# Side-chain changes in a nanobody designed against a class Ib ribonucleotide reductase glutaredoxin

The binder, a nanobody (VHH), covered a surface formed by an exposed β-strand, the helix beside it and the adjoining loops. This surface belonged to the glutaredoxin subunit of a class Ib ribonucleoside-diphosphate reductase from Paenibacillaceae, and it mixed hydrophobic side chains with charged ones. All structures, and all judgments of whether binding rose, fell or held, were computed rather than measured.

Target sequence: MSIKVYWREHCSQCKSVIEYFEEKKLPVDTIDVTYDQDKFQEMLSLGGIATPLIVIGEHVIHSFDRQKLDRMLEGVH

Starting nanobody: QVQLQESGGGLVQPGGSLRLSCAASGRSSNIHAMGWFRQAPGKGREFVASIGIITGRTDYTDSVKGRFTISRDNAKNTMYLQMNNLKPEDTATYYCARLERIYPDNSPENYNHWGQGTQVTVSS

The two are predicted to dock like this:
């Protein structure tokens, strides 16, 4: 199962999301869209209009919610 | 494509200090952290320190805690390692490295891009 986080500079919620995943010690692709038009378009194609965008498998999460993320990750080894 | 260049190595007496620099050029959107590794002759690359690009969170191997400080200047796209109270056992080639993903450990196999290395020699 893959986990991706799309983030940008000057995004305080993005810092919180990255800190959460560092705490969980899970492999996560961290994608900086600040200056990369291709990666920004990739984010938009997933329905993400703002950072952070969190993608866990097929699920797209548009905001940081620790309880929701904890619940989603319970079935991940 | 990302390129990394270390500088600041040299010969120093025990108890001395050095400051290593790692300048990054080029851009890649996959970025999580940068780190320093070192390799003594006949040994594998050993994790020294890392700093998270977004978070600023630092991590150090036990043998350097309290003596080494990792930092980053976002404006210059440069990472630093301040090494104080140097010991002969710190003698090694020091490499900067770039990590594109969060991983559970600091294994060198997790890092995607490497500099060419700079020599640090601590000898009386």
């Amino acid at each position: 199962m893959s986990i991706k986080v799309y983030w940008r500079e000057h995004c305080s919620q993005c810092k919180s999301v990255i800190e959460y995943f560092e705490e969980k010690k899970l492999p996560v692709d961290t994608i900086d869209v600040t200056y990369d038009q291709d990666k920004f378009q990739e984010m938009l194609s997933l329905g993400g209009i703002a950072t952070p965008l969190i993608v866990i498998g097929e699920h797209v999460i548009h905001s940081f919610d620790r309880q929701k993320l904890d619940r989603m990750l319970e079935g991940v080894h | 494509q990302v390129q990394l260049q270390e500088s600041g190595g040299g010969l120093v007496q025990p108890g001395g200090s050095l400051r290593l620099s790692c300048a990054a050029s080029g851009r890649s959107s996959n970025i999580h952290a940068m780190g320093w590794f070192r390799q003594a002759p006949g040994k594998g690359r050993e994790f020294v320190a890392s700093i998270g690009i977004i978070t600023g969170r630092t991590d150090y191997t036990d043998s350097v805690k309290g003596r080494f400080t990792i930092s980053r200047d976002n404006a210059k796209n440069t990472m630093y390692l301040q090494m104080n109270n140097l010991k002969p056992e710190d003698t090694a080639t020091y490499y900067c490295a770039r990590l594109e993903r969060i991983y559970p450990d600091n294994s060198p196999e997790n890092y995607n891009h490497w500099g060419q290395g700079t020599q640090v020699t601590v000898s009386s």

Residues were numbered sequentially along each chain, without an antibody numbering scheme. Each step made one change to the template, meaning the best design up to that point. In the starting complex, CDR1 ran along the target's strand at Thr30 and Asp32, CDR2 faced its Trp7 and the helix from Cys14 to Glu22, and CDR3 lay against the stretch from Phe21 to Thr30.

## Step 1: Glu100 to Asp

Binder Glu100, in CDR3, formed a hydrogen bond from its backbone to target Thr30. Per the model, changing it to Asp probably left recognition of the target intact. Asp100 only grazed Thr30. The original contact had not involved the side chain, which may explain why shortening it mattered little. The template was unchanged.

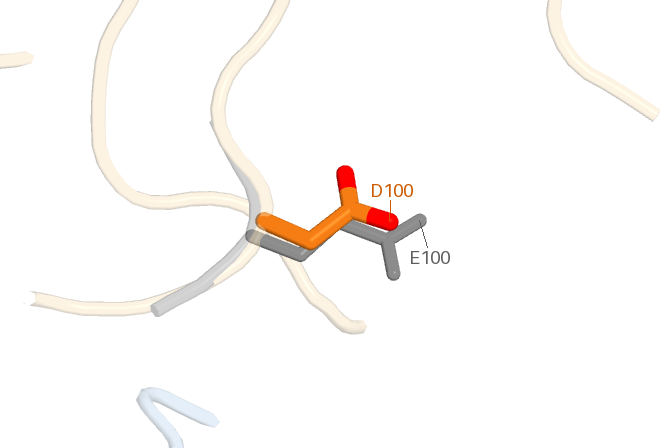
Glu100 to Asp, with the old side chain gray and the new one orange; target residues, blue in the close-ups, were too distant to be drawn here. These views use one predicted model apiece and draw its polar contacts as dashes; a bond that most other predictions lack is treated as absent in the text.

## Step 2: Glu100 to Tyr

The same glutamate, with its backbone bond to target Thr30, was replaced by an uncharged aromatic residue. Predicted affinity was preserved. Tyr100 made only marginal contact with Thr30, and binder Ile54 lost touch with target Lys15. Neither charge nor size appeared important at position 100, and the change was not adopted.

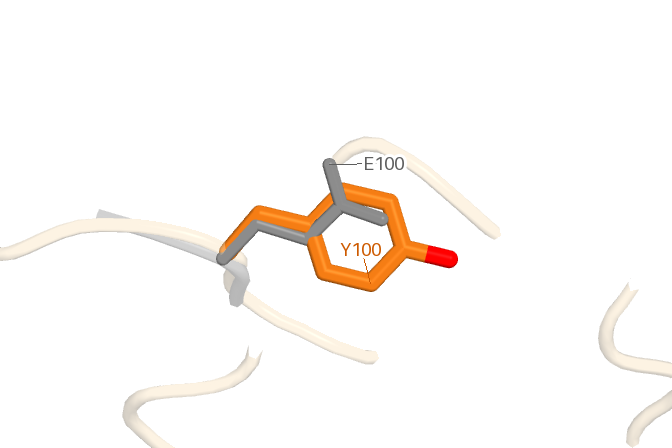
Glu100 to Tyr, with no target residue near enough to be drawn.

## Step 3: Ser29 to Ala

Binder Ser29, in CDR1, shared a backbone hydrogen bond with target Asp32 and rested against Asp36 and Lys39. Its hydroxyl also bonded to Asp36 and to the Asp32 backbone. The predicted effect of Ala on affinity was beneficial, and this variant became the template.

Ala29 gave up the hydroxyl bonds but kept the backbone pairing and the packing. A hydroxyl must shed water to enter an interface, and its bonds here may not have repaid that cost. A methyl group was apparently enough for the space.

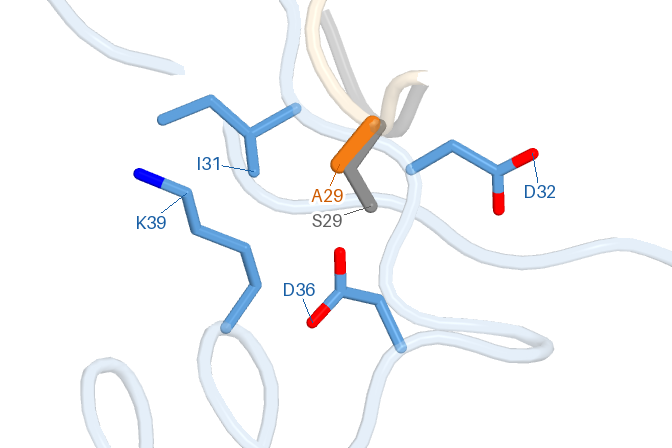
Ser29 to Ala, with target Ile31, Asp32, Asp36 and Lys39.

## Step 4: Thr55 to Ser

Binder Thr55, in CDR2, lay against Ile18 and Glu19 on the target helix. The binder with Ser was predicted to match the template. Ser55 exchanged that packing for a hydrogen bond to target Glu22, while binder His32 lost its own bond to Glu22 and binder Ile54 lost contact with target Cys14. Gains and losses may have cancelled, and Thr55 was retained.

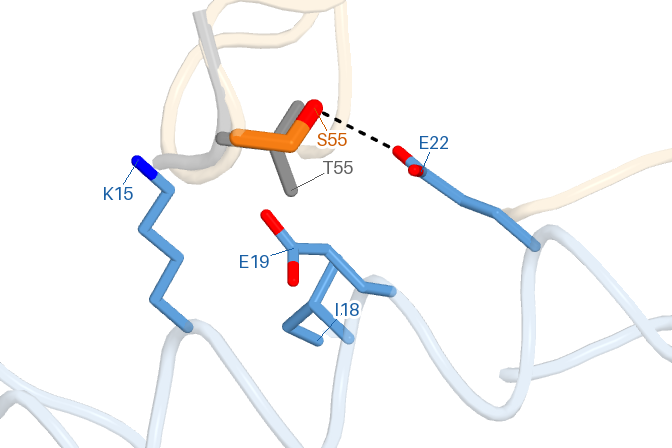
Thr55 to Ser, with target Lys15, Ile18, Glu19 and Glu22.

## Step 5: Ile31 to Leu

Binder Ile31, in CDR1, used its backbone to hydrogen-bond with target Thr30. Per the model, Leu probably impaired recognition, and it was rejected. The variant could not be placed reliably on the target, so its contacts were unknown. Isoleucine branches next to the backbone and favors extended conformations, so it may have held this segment in shape for pairing better than its isomer did.

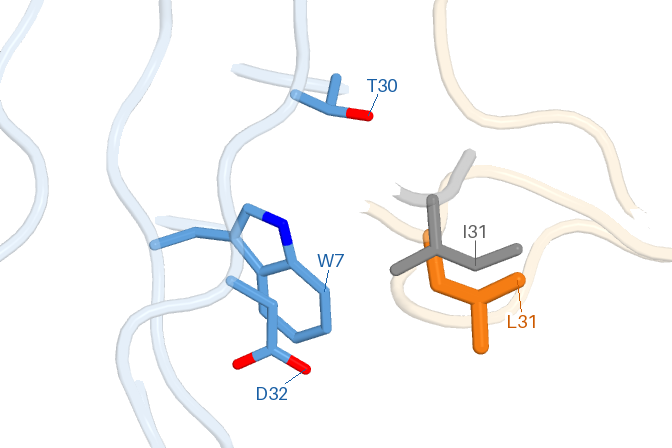
Binder Ile31 to Leu, with target Trp7, Thr30 and Asp32.

## Step 6: His32 to Phe

Binder His32, in CDR1, leaned on target Glu22 and hydrogen-bonded to it. With Phe in its place, predicted affinity fell sharply, and the change was discarded. No dependable binding arrangement emerged. Phenylalanine would have set a larger, wholly nonpolar ring beside a carboxylate, possibly cutting it off from water without offering a polar partner.

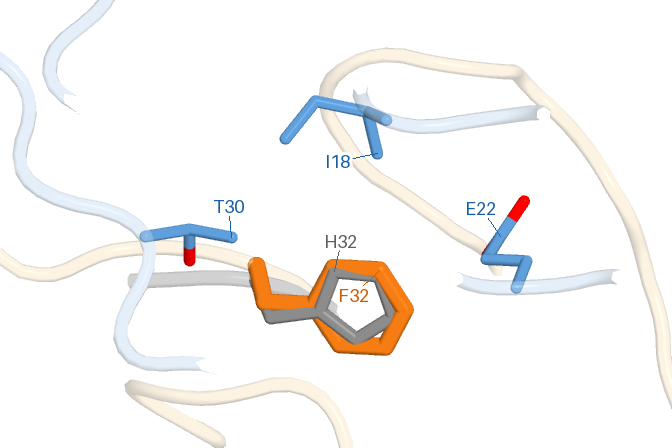
His32 to Phe, with target Ile18, Glu22 and Thr30.

## Step 7: Thr55 to Lys

Binder Thr55, in contact with target Ile18 and Glu19, was changed to Lys. The computed effect on affinity was strongly detrimental, and the template stood. The model could not settle on a position for the binder. Although target Glu19 and Glu22 offered opposite charges, a long side chain may not have fitted so close to the helix, and target Lys15 could have repelled it.

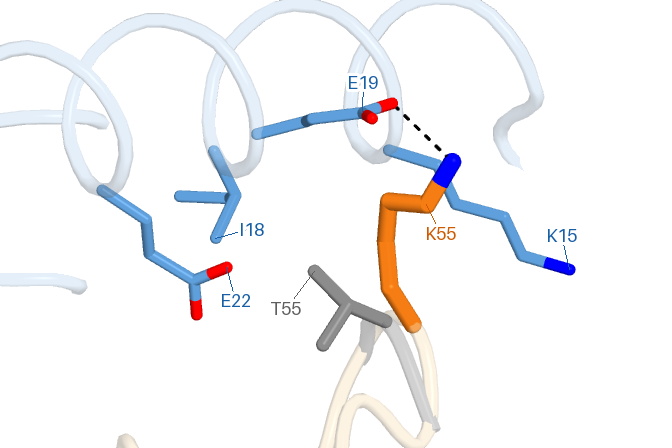
Thr55 to Lys, with target Lys15, Ile18, Glu19 and Glu22.

## Step 8: Ile54 to Val

Binder Ile54, in CDR2, sat among target Trp7, Cys14, Lys15 and Ile18. The binder with Val was predicted to outbind the template and replaced it. Val54 touched the same residues, so the contacts alone did not explain the gain. One possibility was that this largely hydrophobic hollow was slightly tight for isoleucine, and that removing one carbon eased the fit.

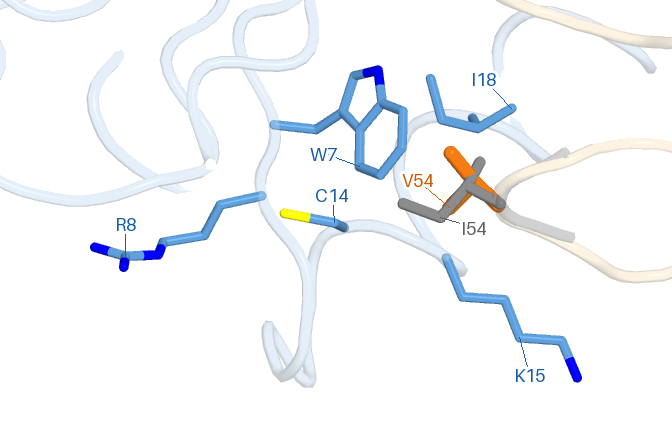
Ile54 to Val, with target Trp7, Arg8, Cys14, Lys15 and Ile18.

## Step 9: Ala29 to Val

Binder Ala29 paired its backbone with target Asp32 and nestled against Asp36 and Lys39. Per the model, Val probably impaired recognition severely, and Ala was kept. The resulting complex was too uncertain to interpret. Since both serine and alanine had fitted, the branched side chain was likely too bulky and may have pushed the paired backbones apart.

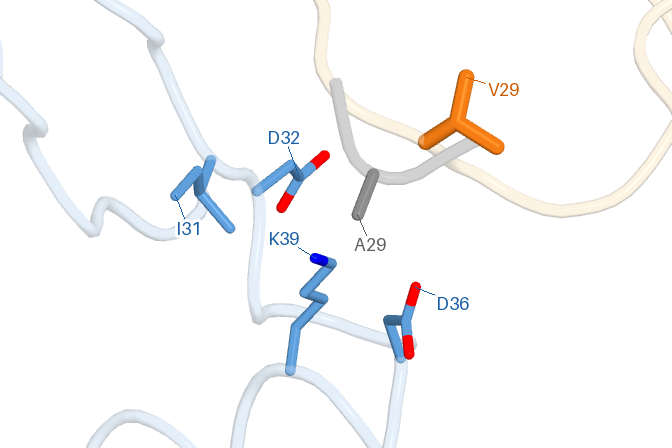
Ala29 to Val, with target Ile31, Asp32, Asp36 and Lys39.

## Step 10: Pro104 to Leu

Binder Pro104, in CDR3, rested against Lys25 in a target loop. When it was changed to Leu, predicted affinity slipped. Leu104 still touched Lys25, so no lost contact accounted for the decline. Proline restricts the backbone and may have helped hold CDR3 in its binding shape. It stayed in the template.

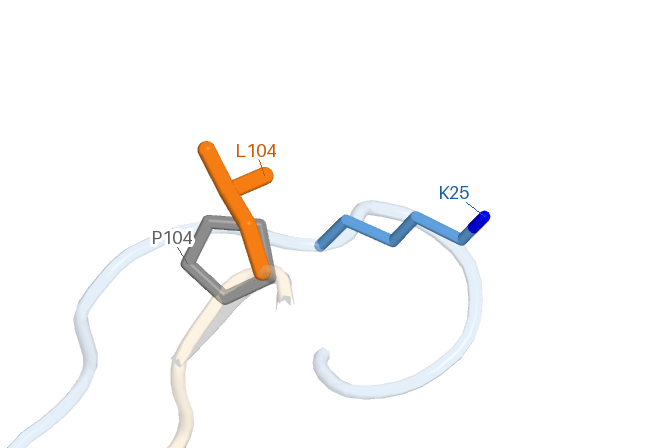
Pro104 to Leu, with target Lys25.

## Step 11: Ile102 to Lys

Binder Ile102, in CDR3, was lodged among target Phe21, Glu22, Val28 and Thr30, with a backbone hydrogen bond to Val28. The predicted effect of Lys on affinity was strongly detrimental, and it was not carried forward. No credible docked structure was obtained. Lysine would have brought a charge into a mostly nonpolar groove, a cost that the neighboring Glu22 apparently could not offset.

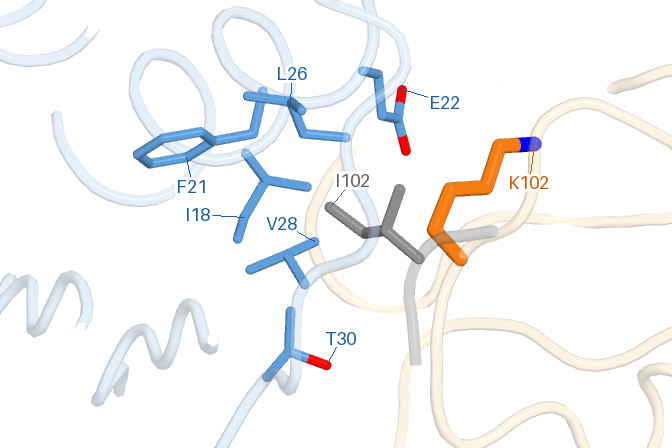
Ile102 to Lys, with target Ile18, Phe21, Glu22, Leu26, Val28 and Thr30.

## Step 12: Val54 to Phe

Binder Val54, in the hollow formed by target Trp7, Cys14, Lys15 and Ile18, was changed to Phe. This binder was predicted to underperform the template by a wide margin and was set aside. Phe54 reached the same residues, but binder Ile53 parted from target Trp7, and binder Thr55 from target Glu19. The ring probably wedged CDR2 away from the surface, consistent with the earlier preference for Val over Ile.

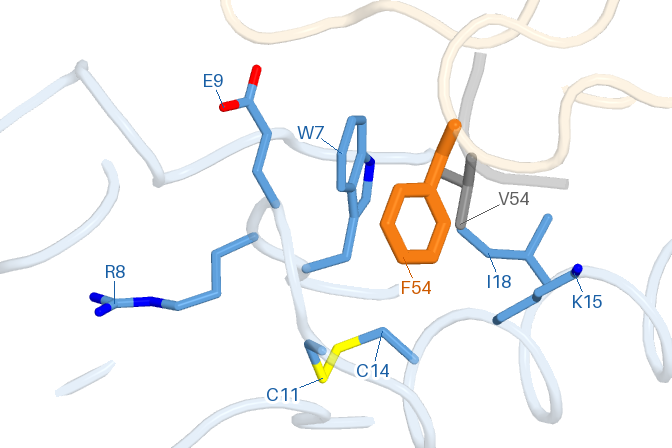
Val54 to Phe, with target Trp7, Arg8, Glu9, Cys11, Cys14, Lys15 and Ile18.

## Step 13: Ile53 to Tyr

Binder Ile53, in CDR2, lay against target Trp7. Per the model, Tyr probably impaired recognition, and Ile was retained. Tyr53 also met Trp7 and found no further partner. The contacts left the loss unexplained, although a bulkier, more polar side chain may have suited the edge of the hollow less well.

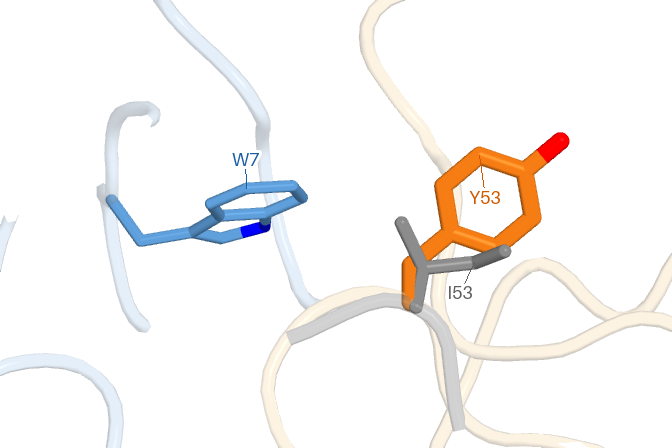
Ile53 to Tyr, with target Trp7.

## Step 14: Thr55 to Ser

This change was made again, now in a template carrying Val54, where binder Thr55 touched target Lys15, Ile18 and Glu19. Predicted affinity climbed, and the variant became the template.

As before, Ser55 hydrogen-bonded to target Glu22 while binder His32 lost its bond to that residue. The templates in steps 4 and 14 differed only at position 54, which suggested that the neighboring positions were coupled. With the smaller valine beside it, serine may have approached the helix more favorably.

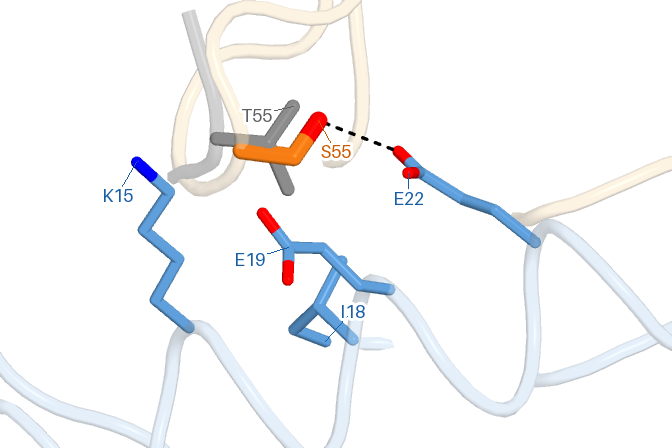
Thr55 to Ser, with target Lys15, Ile18, Glu19 and Glu22.

## Step 15: Glu100 to Asp

Binder Glu100, still bonded through its backbone to target Thr30, was shortened to Asp in the updated template. No effect on affinity was expected from the computation. Asp100 again made only slight contact with Thr30, suggesting that the intervening changes had given this side chain no new role. Glu100 was kept.

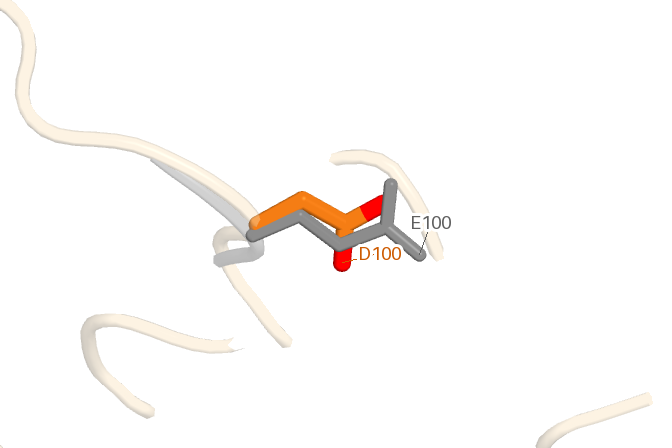
Glu100 to Asp, with no target residue within drawing distance.

## Step 16: Ile102 to Leu

Binder Ile102, which touched target Phe21, Glu22, Val28 and Thr30, was exchanged for its isomer. The binder with Leu was predicted to match the template, which was left as it was. Leu102 lost contact with Thr30 but kept the other packing and the backbone bond to Val28. Together with the lysine result, this implied that the groove needed hydrophobic bulk more than an exact branching pattern.

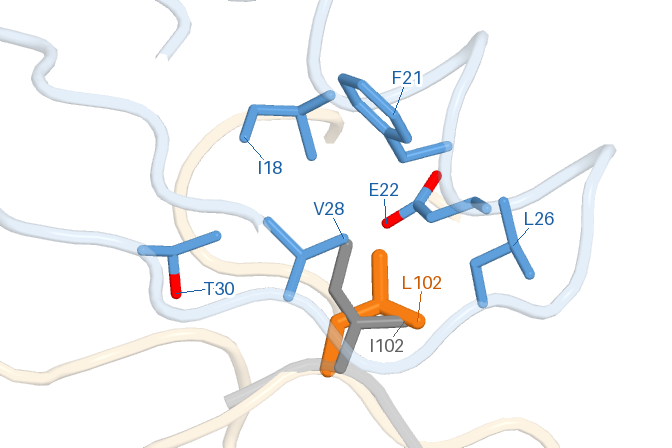
Ile102 to Leu, with target Ile18, Phe21, Glu22, Leu26, Val28 and Thr30.

## Step 17: Val54 to Glu

In this template, binder Val54 contacted target Trp7, Lys15 and Ile18. Per the model, Glu probably impaired recognition greatly, and it was rejected. The binder's placement became unreliable. Pairing with Lys15 was conceivable, but burying a carboxylate against Trp7 and Ile18 probably cost more. The hollow thus appeared to select against both charge and bulk.

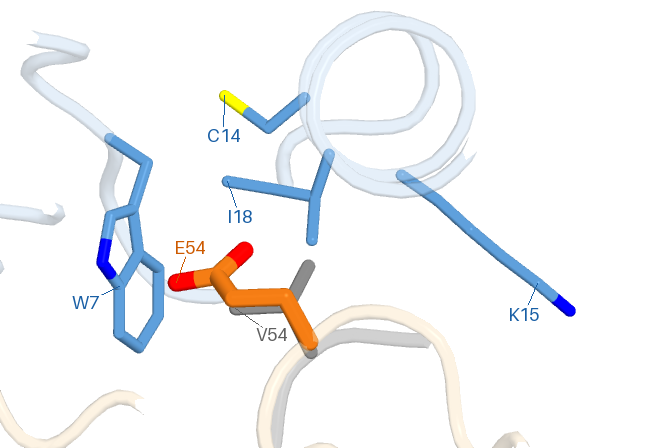
Val54 to Glu, laid onto the earlier design's pose, with target Trp7, Cys14, Lys15 and Ile18.

## Step 18: Arg57 to Asn

Binder Arg57, in CDR2, had formed a salt bridge with target Glu22 in the starting design but by now only rested against it. With Asn, predicted affinity was preserved. Asn57 hydrogen-bonded to Glu22, and binder Ser55 gained contact with target Glu19. A neutral polar group seemed to serve as well as a positive charge here, and the template kept Arg57.

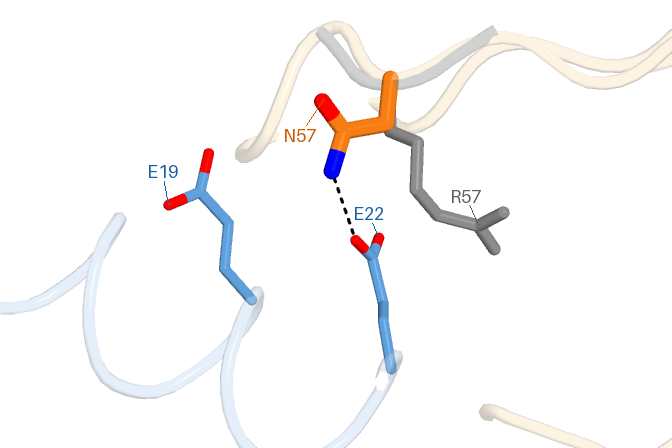
Arg57 to Asn, with target Glu19 and Glu22.

## Step 19: Glu100 to Ala

Binder Glu100, whose backbone bonded to target Thr30, was trimmed to Ala. The predicted effect on affinity was negligible, and the change was not adopted. Ala100 just brushed Thr30. With acidic, aromatic and small residues all performing alike, this side chain probably contributed little to the interface.

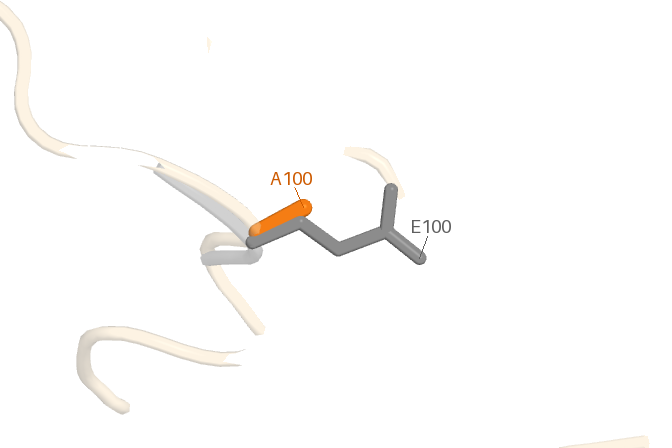
Glu100 to Ala, with no target residue close enough to be shown.

## The resulting design

The best design overall came from step 14 and combined Ser29 to Ala, Ile54 to Val and Thr55 to Ser, each of which removed a single non-hydrogen atom. It was predicted to bind far better than the starting nanobody, although confidence in its modelled interface was only moderate.

Final nanobody: QVQLQESGGGLVQPGGSLRLSCAASGRSANIHAMGWFRQAPGKGREFVASIGIVSGRTDYTDSVKGRFTISRDNAKNTMYLQMNNLKPEDTATYYCARLERIYPDNSPENYNHWGQGTQVTVSS

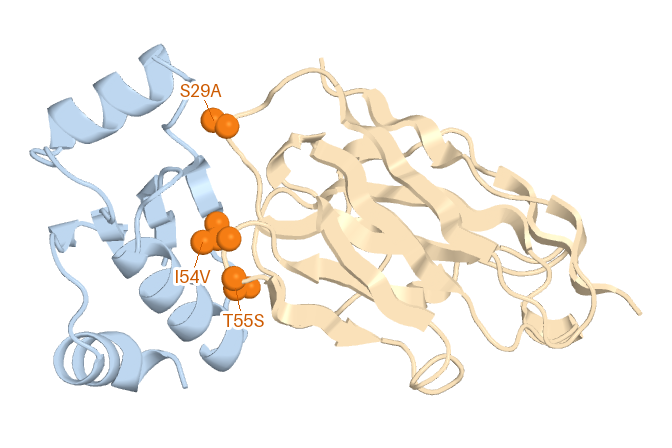
The whole final complex, with the target pale blue, the binder pale orange and the side chains that differ from the start shown as orange spheres.

## What the predictions favored at this surface

The predictions favored a binder that paired its backbone with the target's exposed strand: binder Ala29 with target Asp32, Ile31 with Thr30, and Ile102 with Val28. Position 29 did best with alanine and did not accommodate valine, while position 31 preferred isoleucine to leucine.

Two hydrophobic sites appeared to anchor the interface. The hollow at target Trp7 and Ile18 favored a small nonpolar residue, valine, at binder position 54, with isoleucine beside it at 53. The groove at target Phe21 and Val28 accepted either isoleucine or leucine at binder position 102.

Around target Glu22, the predictions favored polar neighbors: histidine at binder position 32, serine at 55 once Val54 was present, and arginine or asparagine at 57. Proline was preferred to leucine at 104, whereas position 100 tolerated every replacement tried. Binder Arg27 against target Tyr35, and the salt bridge from binder Arg101 to target Asp29, persisted but were never varied.

The features to avoid, according to the predictions, were charges in either hydrophobic site, aromatic rings at 53 or 54, phenylalanine at 32 and lysine at 55. Overall, they favored compact side chains that let the binder's loops lie close to the target.